The starting design is a nanobody that sits against a loop-rich face of a bacterial helical backbone metal receptor, using all three CDRs and part of its framework.

Target: KENLITPNPKLRACYLIWKDPYMTVGADTFIHDMLSHCGFENVFGNQLRYPVITVDDIRKANPSHLFLSSEPYPFSEKHIEALQKEFPITNIQFV

Starting binder: QVQLVESGGGLVQAGGSLRLSCAASGFTDIIILMGWYRQAPGKEREFVAAIVTDTGDTYYADSVKGRFTISRDNAKNTVYLQMNSLKPEDTAVYYCAVLTPSRGGRERLYAYWGQGTQVTVSS

Folding the sequences together gives this model.
Amino acid sequence: KENLITPNPKLRACYLIWKDPYMTVGADTFIHDMLSHCGFENVFGNQLRYPVITVDDIRKANPSHLFLSSEPYPFSEKHIEALQKEFPITNIQFV
Amino acid sequence: QVQLVESGGGLVQAGGSLRLSCAASGFTDIIILMGWYRQAPGKEREFVAAIVTDTGDTYYADSVKGRFTISRDNAKNTVYLQMNSLKPEDTAVYYCAVLTPSRGGRERLYAYWGQGTQVTVSS
């Protein structure tokens, strides 16, 4: 019997560049291309530019990784703590 | 050079109104978002209002909804904050922020902050 090759799914990521409101990156951005080159699927890659998203939007997209940029928004440890409460099993880190 | 200049702050009695302006100049790329944030002494900077320039959508902190209105004059790259029904807890330095990419949105993202304008609401 032929071996069944199950491709490993890409890790699914959301990249936040702003808060108040939360903003992420769409398919036409440098950060989207960077995520793809690093082996991540951008969970908001079906959108363009810099979409505004809510915590509910992130929850529905269900990423395994949530990246917080150090700029342009000055995300800090308190933001990780708040988001970790909303997403207990998500890997949340600065980039 | 990129410059953000806030104006319109001042001393006002509770219940009064003020209109803040933020004039943005020197920007060569598309502005993505313009917003207002405030900081009271001893507190962290907090969100007030923002407008996303390509959609025109506006966002407000719960504490100011129904009292404050953000608007934008696209021709002048100026954002305004109309503040009505002011309360003493609105006392803070108000900062304008602009979010812009370089090189048409495909490179780095930058946030620029103004120097702030003081709003003081007396009871």

Numbering is sequential along each chain, with no antibody scheme. Binder L33, Y37, L99 and A111 surround target W18, while binder I32, G105 and L109 meet target Y50. All structures and outcomes here are computed, with no affinity measurements behind them. Each step changes the best design so far, called the baseline.

Problem: What does A50→K in the binder's CDR2 do?

Solution: Predicted affinity decreases sharply. The alanine only grazes target D20 and P21, and with lysine the complex cannot be modelled reliably. A positive charge might suit the aspartate, but there may be too little room for a long side chain. Alanine stays.

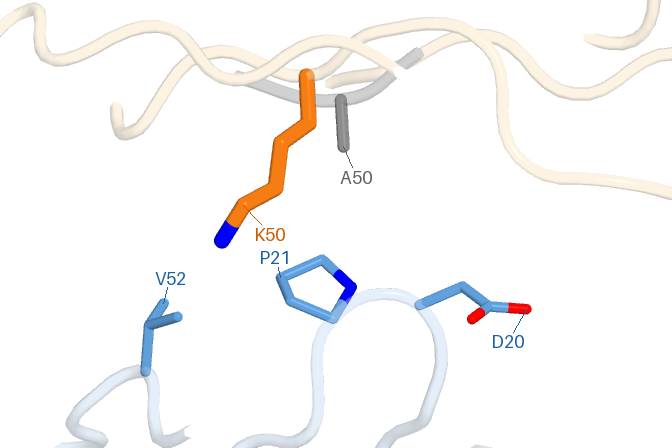
A50→K near target D20, P21 and V52, with the old side chain gray, the new one orange and target residues blue. These views use one predicted model apiece and draw its polar contacts as dashes; the text counts only contacts that most of the models share.

Problem: How does L99→W in CDR3 fare?

Solution: It causes a large decrease in predicted affinity. Leucine lies against target W18 and P72, whereas tryptophan meets W18 and M23. Contacts shift elsewhere too, with binder L109 leaving target P72, which suggests that the bulky ring makes the binder sit differently. Leucine is retained.

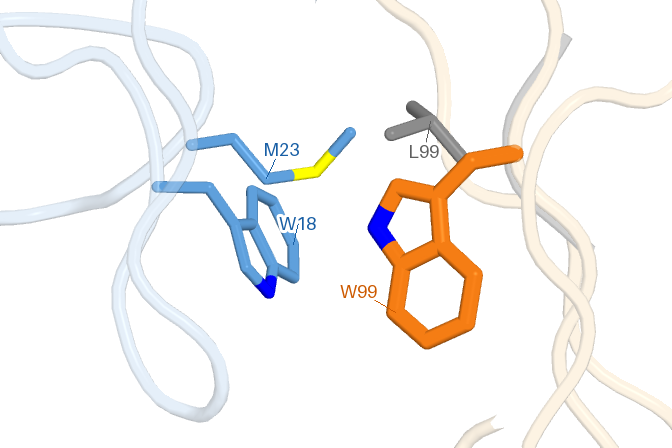
L99→W beside target W18 and M23, with the old binder laid onto the new pose.

Problem: What follows from A111→L, also in CDR3?

Solution: Predicted affinity decreases steeply. Alanine rests its methyl group on target W18, while the leucine variant has no dependable placement. The space beside that ring is probably too tight for a larger group, and the baseline stands.

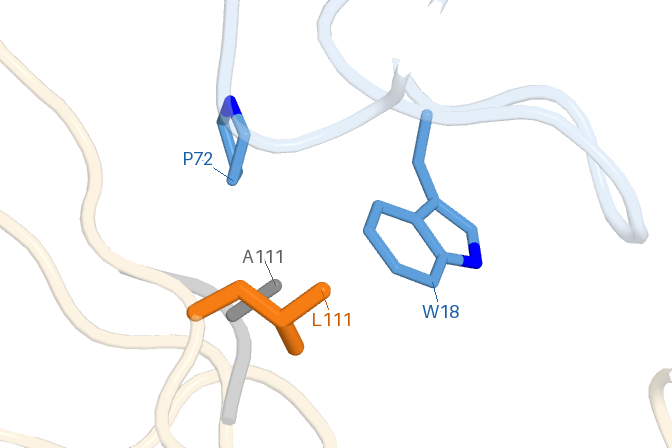
A111→L beside target W18 and P72.

Problem: Does the isomer swap L33→I in CDR1 matter?

Solution: Yes, predicted affinity decreases, so leucine stays. Both side chains touch target W18, P21 and M23, and binder I32 even gains a contact with target M23. The contacts do not explain the loss, though branching nearer the backbone may fit less comfortably.

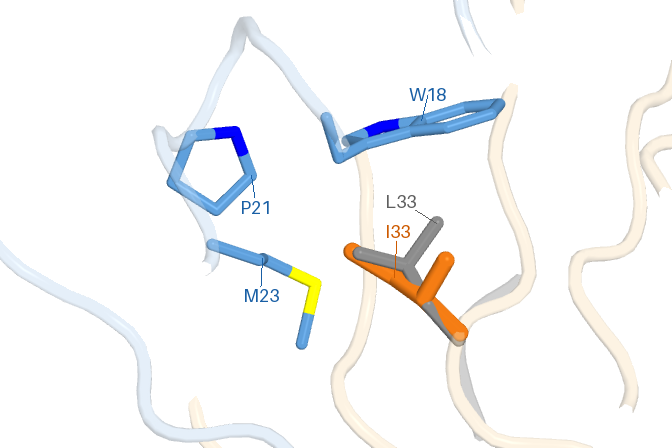
L33→I among target W18, P21 and M23.

Problem: What happens with L109→F in CDR3?

Solution: Predicted affinity increases, and F109 enters the baseline. Like leucine, phenylalanine touches target I17, Y50 and P72, but its broad ring may fill this hydrophobic patch more fully. Nearby, binder R106 and E107 gain contacts with target F30, although binder L99 loses target P72.

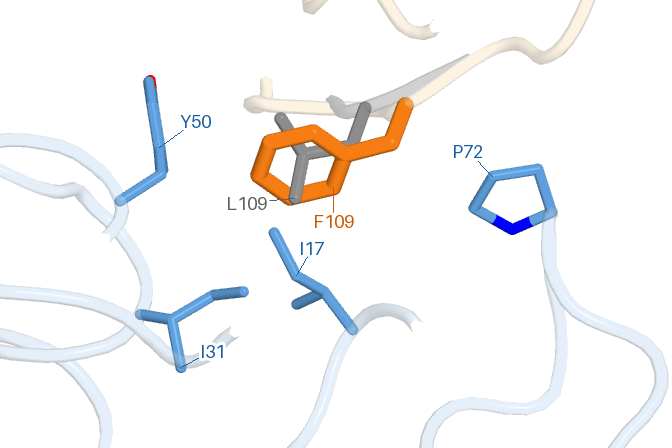
L109→F among target I17, I31, Y50 and P72.

Problem: How does this baseline respond to L99→Y?

Solution: Its predicted affinity decreases greatly. Leucine here touches only target W18, while tyrosine adds M23, P72 and a hydrogen bond to the backbone of target I17. Those gains do not account for the result, but together with the tryptophan variant they suggest that large rings fit poorly. L99 remains.

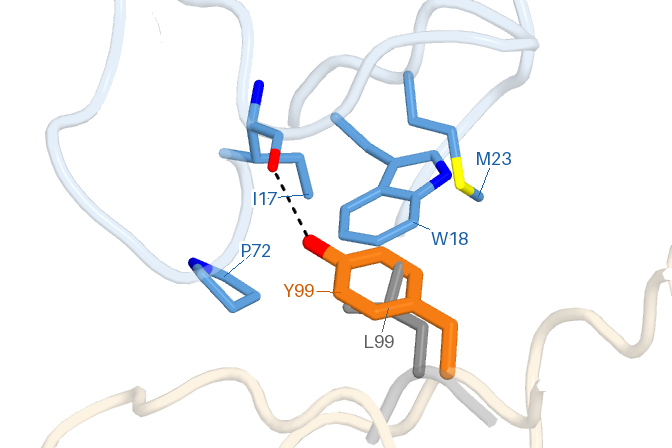
L99→Y with target I17, W18, M23 and P72.

Problem: What comes of combining R103→Y and E107→W in CDR3?

Solution: Predicted affinity is about the same, and neither change is kept. Binder position 103 has no lasting target contact in either form. Tryptophan at 107 still touches target F30 but gives up glutamate's hydrogen bonds to the F30 backbone and target Y50, so those bonds may be worth little.

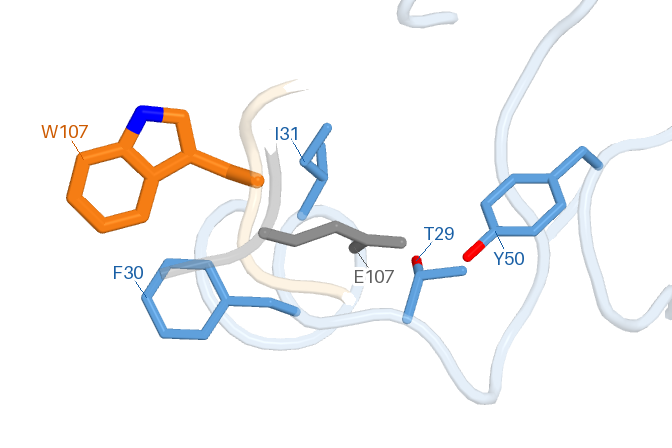
E107→W near target T29, F30, I31 and Y50.

Problem: What is the effect of I32→F in CDR1?

Solution: A large decrease in predicted affinity leaves the baseline as it is. Isoleucine spans target M23 and Y50, but phenylalanine holds only Y50, and several CDR3 contacts disappear. The rigid ring seems a poorer match for this spot than a compact, branched chain.

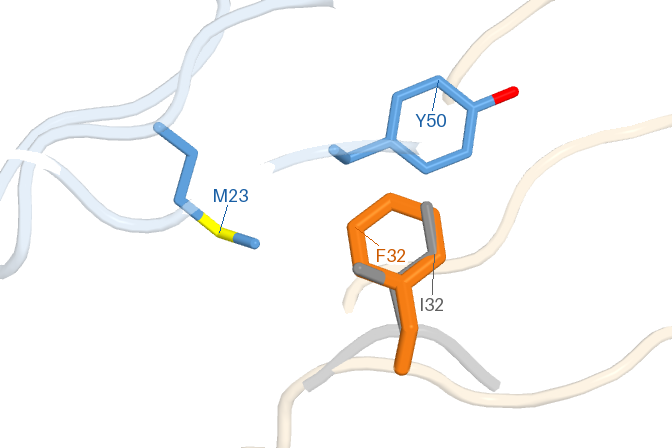
I32→F beside target M23 and Y50.

Problem: Does R106→K in CDR3 make a difference?

Solution: Predicted affinity is essentially unchanged. Arginine leans on target F30, which lysine only brushes while preserving the positive charge. That side-chain packing appears dispensable, but with nothing gained, R106 stays.

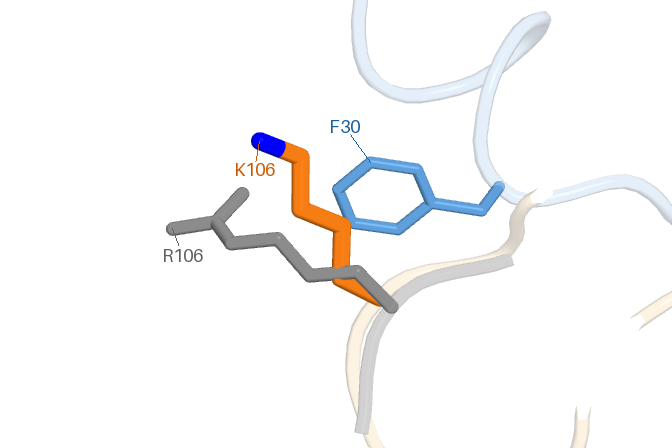
R106→K next to target F30.

Problem: How do P101→V and A111→G in CDR3 fare together?

Solution: The pair increases predicted affinity, and both are carried forward. Valine settles against target Y50, which proline hardly reaches, while glycine gives up most of alanine's contact with target W18 and P72. Binder L99 gains target M23 and P72. Better packing may be responsible, but this step cannot divide the credit.

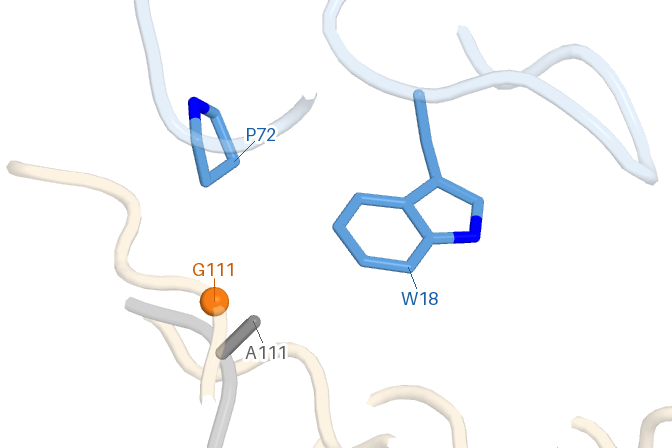
A111→G beside target W18 and P72.

Problem: What happens when E107→G removes a CDR3 side chain?

Solution: Predicted affinity increases, so G107 joins the baseline. Glutamate touches target T29 and F30 and hydrogen-bonds to the backbone of target F30 and I31, whereas glycine merely skims F30. Meanwhile, the backbone of binder G105 gains a hydrogen bond to target Y50, and binder A97 reaches target W18. Glycine may let the loop settle, or spare the cost of partly burying a charge.

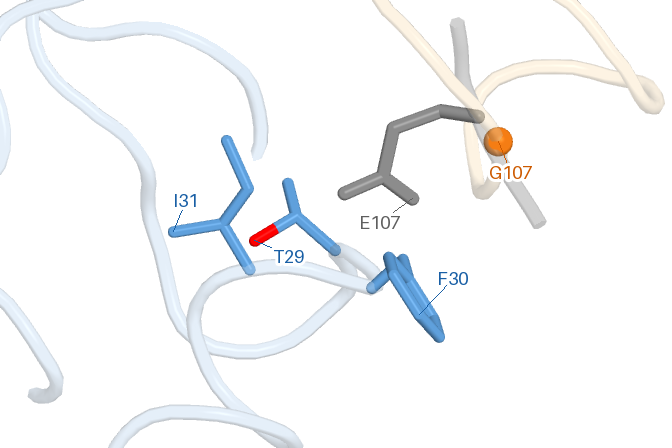
E107→G near target T29, F30 and I31.

Problem: What results from D54→L in CDR2 with A97→T in CDR3?

Solution: Predicted affinity decreases substantially, and both are discarded. Leucine loses the aspartate's salt bridge to target R49, and threonine makes less contact with target W18 than alanine does. Binder Y37 also trades its hydrogen bonds with target W18 and D20 for ones with K19 and Y73. Either change could be responsible.

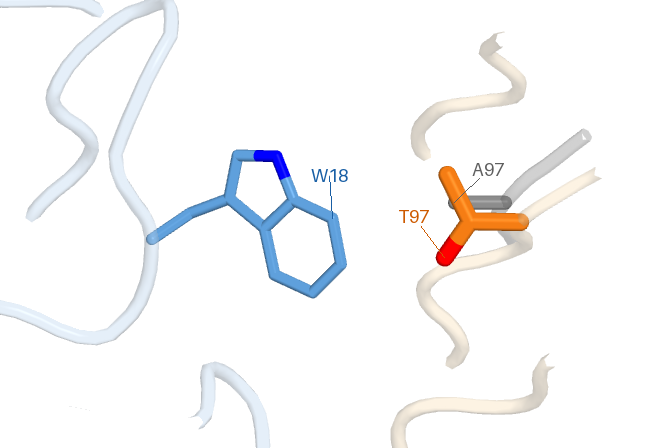
A97→T beside target W18.

Problem: Where do L99→I and F109→Y, both in CDR3, take the design?

Solution: They bring a steep decrease in predicted affinity, and the baseline holds. Isoleucine keeps target W18 but loses M23 and P72. Tyrosine keeps most of phenylalanine's partners but loses target V25. Its hydroxyl may be unwelcome in a hydrophobic patch, although the two changes are not separated here.

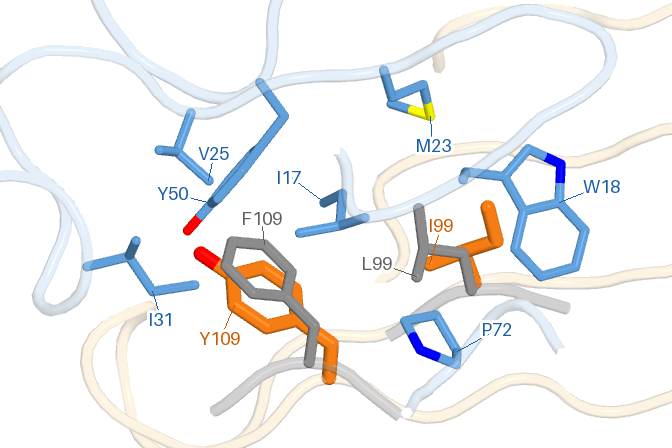
L99→I and F109→Y with target I17, W18, M23, V25, I31, Y50 and P72.

Problem: What do Y59→H in CDR2 and V101→W in CDR3 do together?

Solution: Predicted affinity decreases sharply, so neither is adopted. Tyrosine covers target P21 and V52, while the smaller histidine reaches only P21. Tryptophan adds target T29 to valine's contact with Y50, but the backbone hydrogen bonds from binder G105 and R106 to the target vanish. Lost coverage, a displaced loop or both could explain this.

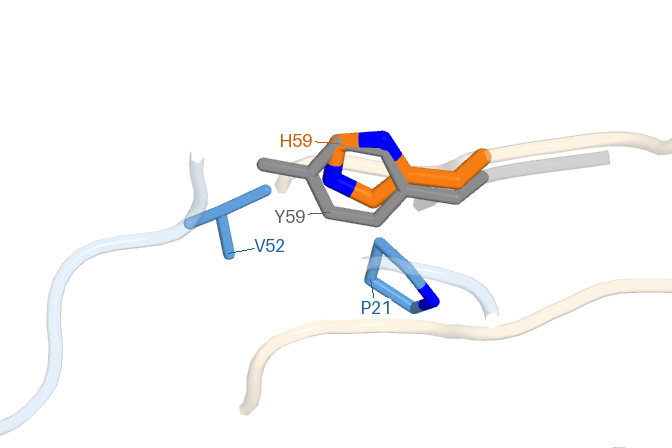
Y59→H beside target P21 and V52.

Problem: What if V101→P alone restores the original CDR3 proline?

Solution: The decrease in predicted affinity is large, and valine stays. Proline scarcely meets target Y50, where valine packs. Binder A97 also loses target W18, and binder L99 loses target M23. This isolates the value of V101 in the current baseline, perhaps through both its packing and a less constrained backbone.

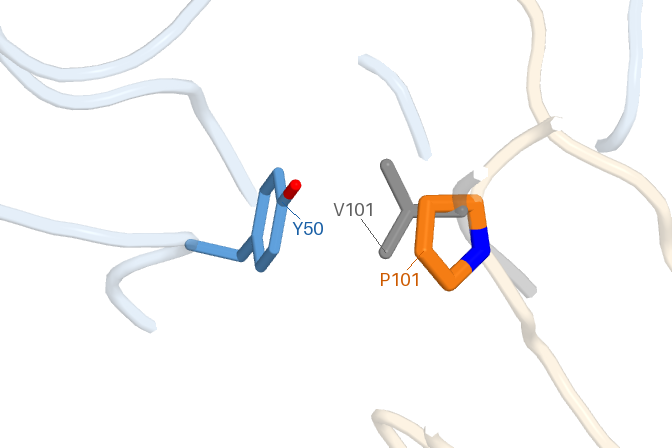
V101→P next to target Y50.

Problem: How does L33→A in CDR1 fare alongside F109→Y in CDR3?

Solution: Predicted affinity decreases greatly, and both are rejected. In the baseline, L33 touches target W18, P21 and M23, and F109 touches target I17, V25, I31, Y50 and P72. The variant yields no trustworthy arrangement, so its contacts are unknown. Shrinking one hydrophobic anchor while making another more polar plausibly undermines the interface.

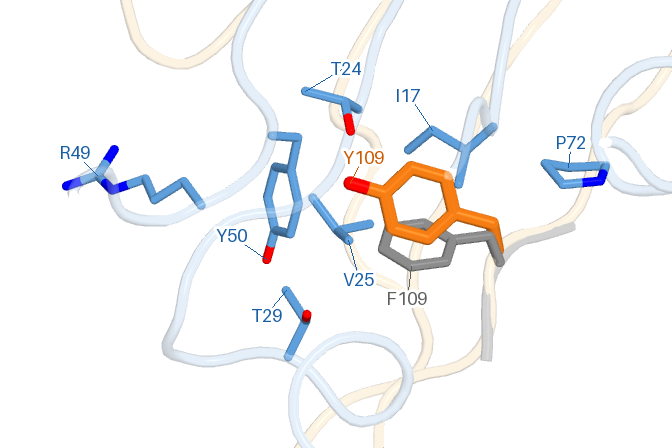
F109→Y near target I17, V25, Y50 and P72, with the variant laid onto the earlier design's pose.

The best design overall carries P101→V, E107→G, L109→F and A111→G. Its predicted affinity is far higher than that of the start, and its interface is modelled with confidence.

Final binder: QVQLVESGGGLVQAGGSLRLSCAASGFTDIIILMGWYRQAPGKEREFVAAIVTDTGDTYYADSVKGRFTISRDNAKNTVYLQMNSLKPEDTAVYYCAVLTVSRGGRGRFYGYWGQGTQVTVSS

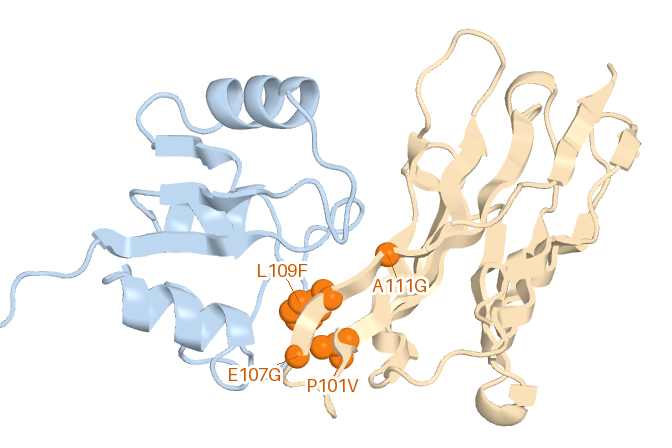
The whole final complex, with the target pale blue, the binder pale orange and side chains that differ from the start as orange spheres.

Against this target, the predictions favor closely fitted hydrophobic side chains around W18 and Y50. On the binder, that means leucines at 33 and 99 against target W18 and M23, I32 and V101 against target Y50, and F109 in the patch lined by target I17, V25, I31 and P72. They also favor keeping binder positions 50, 107 and 111 small.

The favored design retains polar support from binder Y37, which hydrogen-bonds to target W18 and the D20 backbone, from the CDR3 backbone at 105 and 106, and from salt bridges joining binder D54 and E44 to target R49 and K78, respectively. Binder Y59 covers target P21 and V52. The individual worth of these supporting contacts is not isolated.

The predictions argue against aromatic rings at binder 32 and 99, isoleucine at 33, lysine at 50, proline at 101 and leucine at 111. Tyrosine at 109 is suspect, though it appears only in paired changes. Overall, they favor side chains that fit the available space over those that simply add contacts.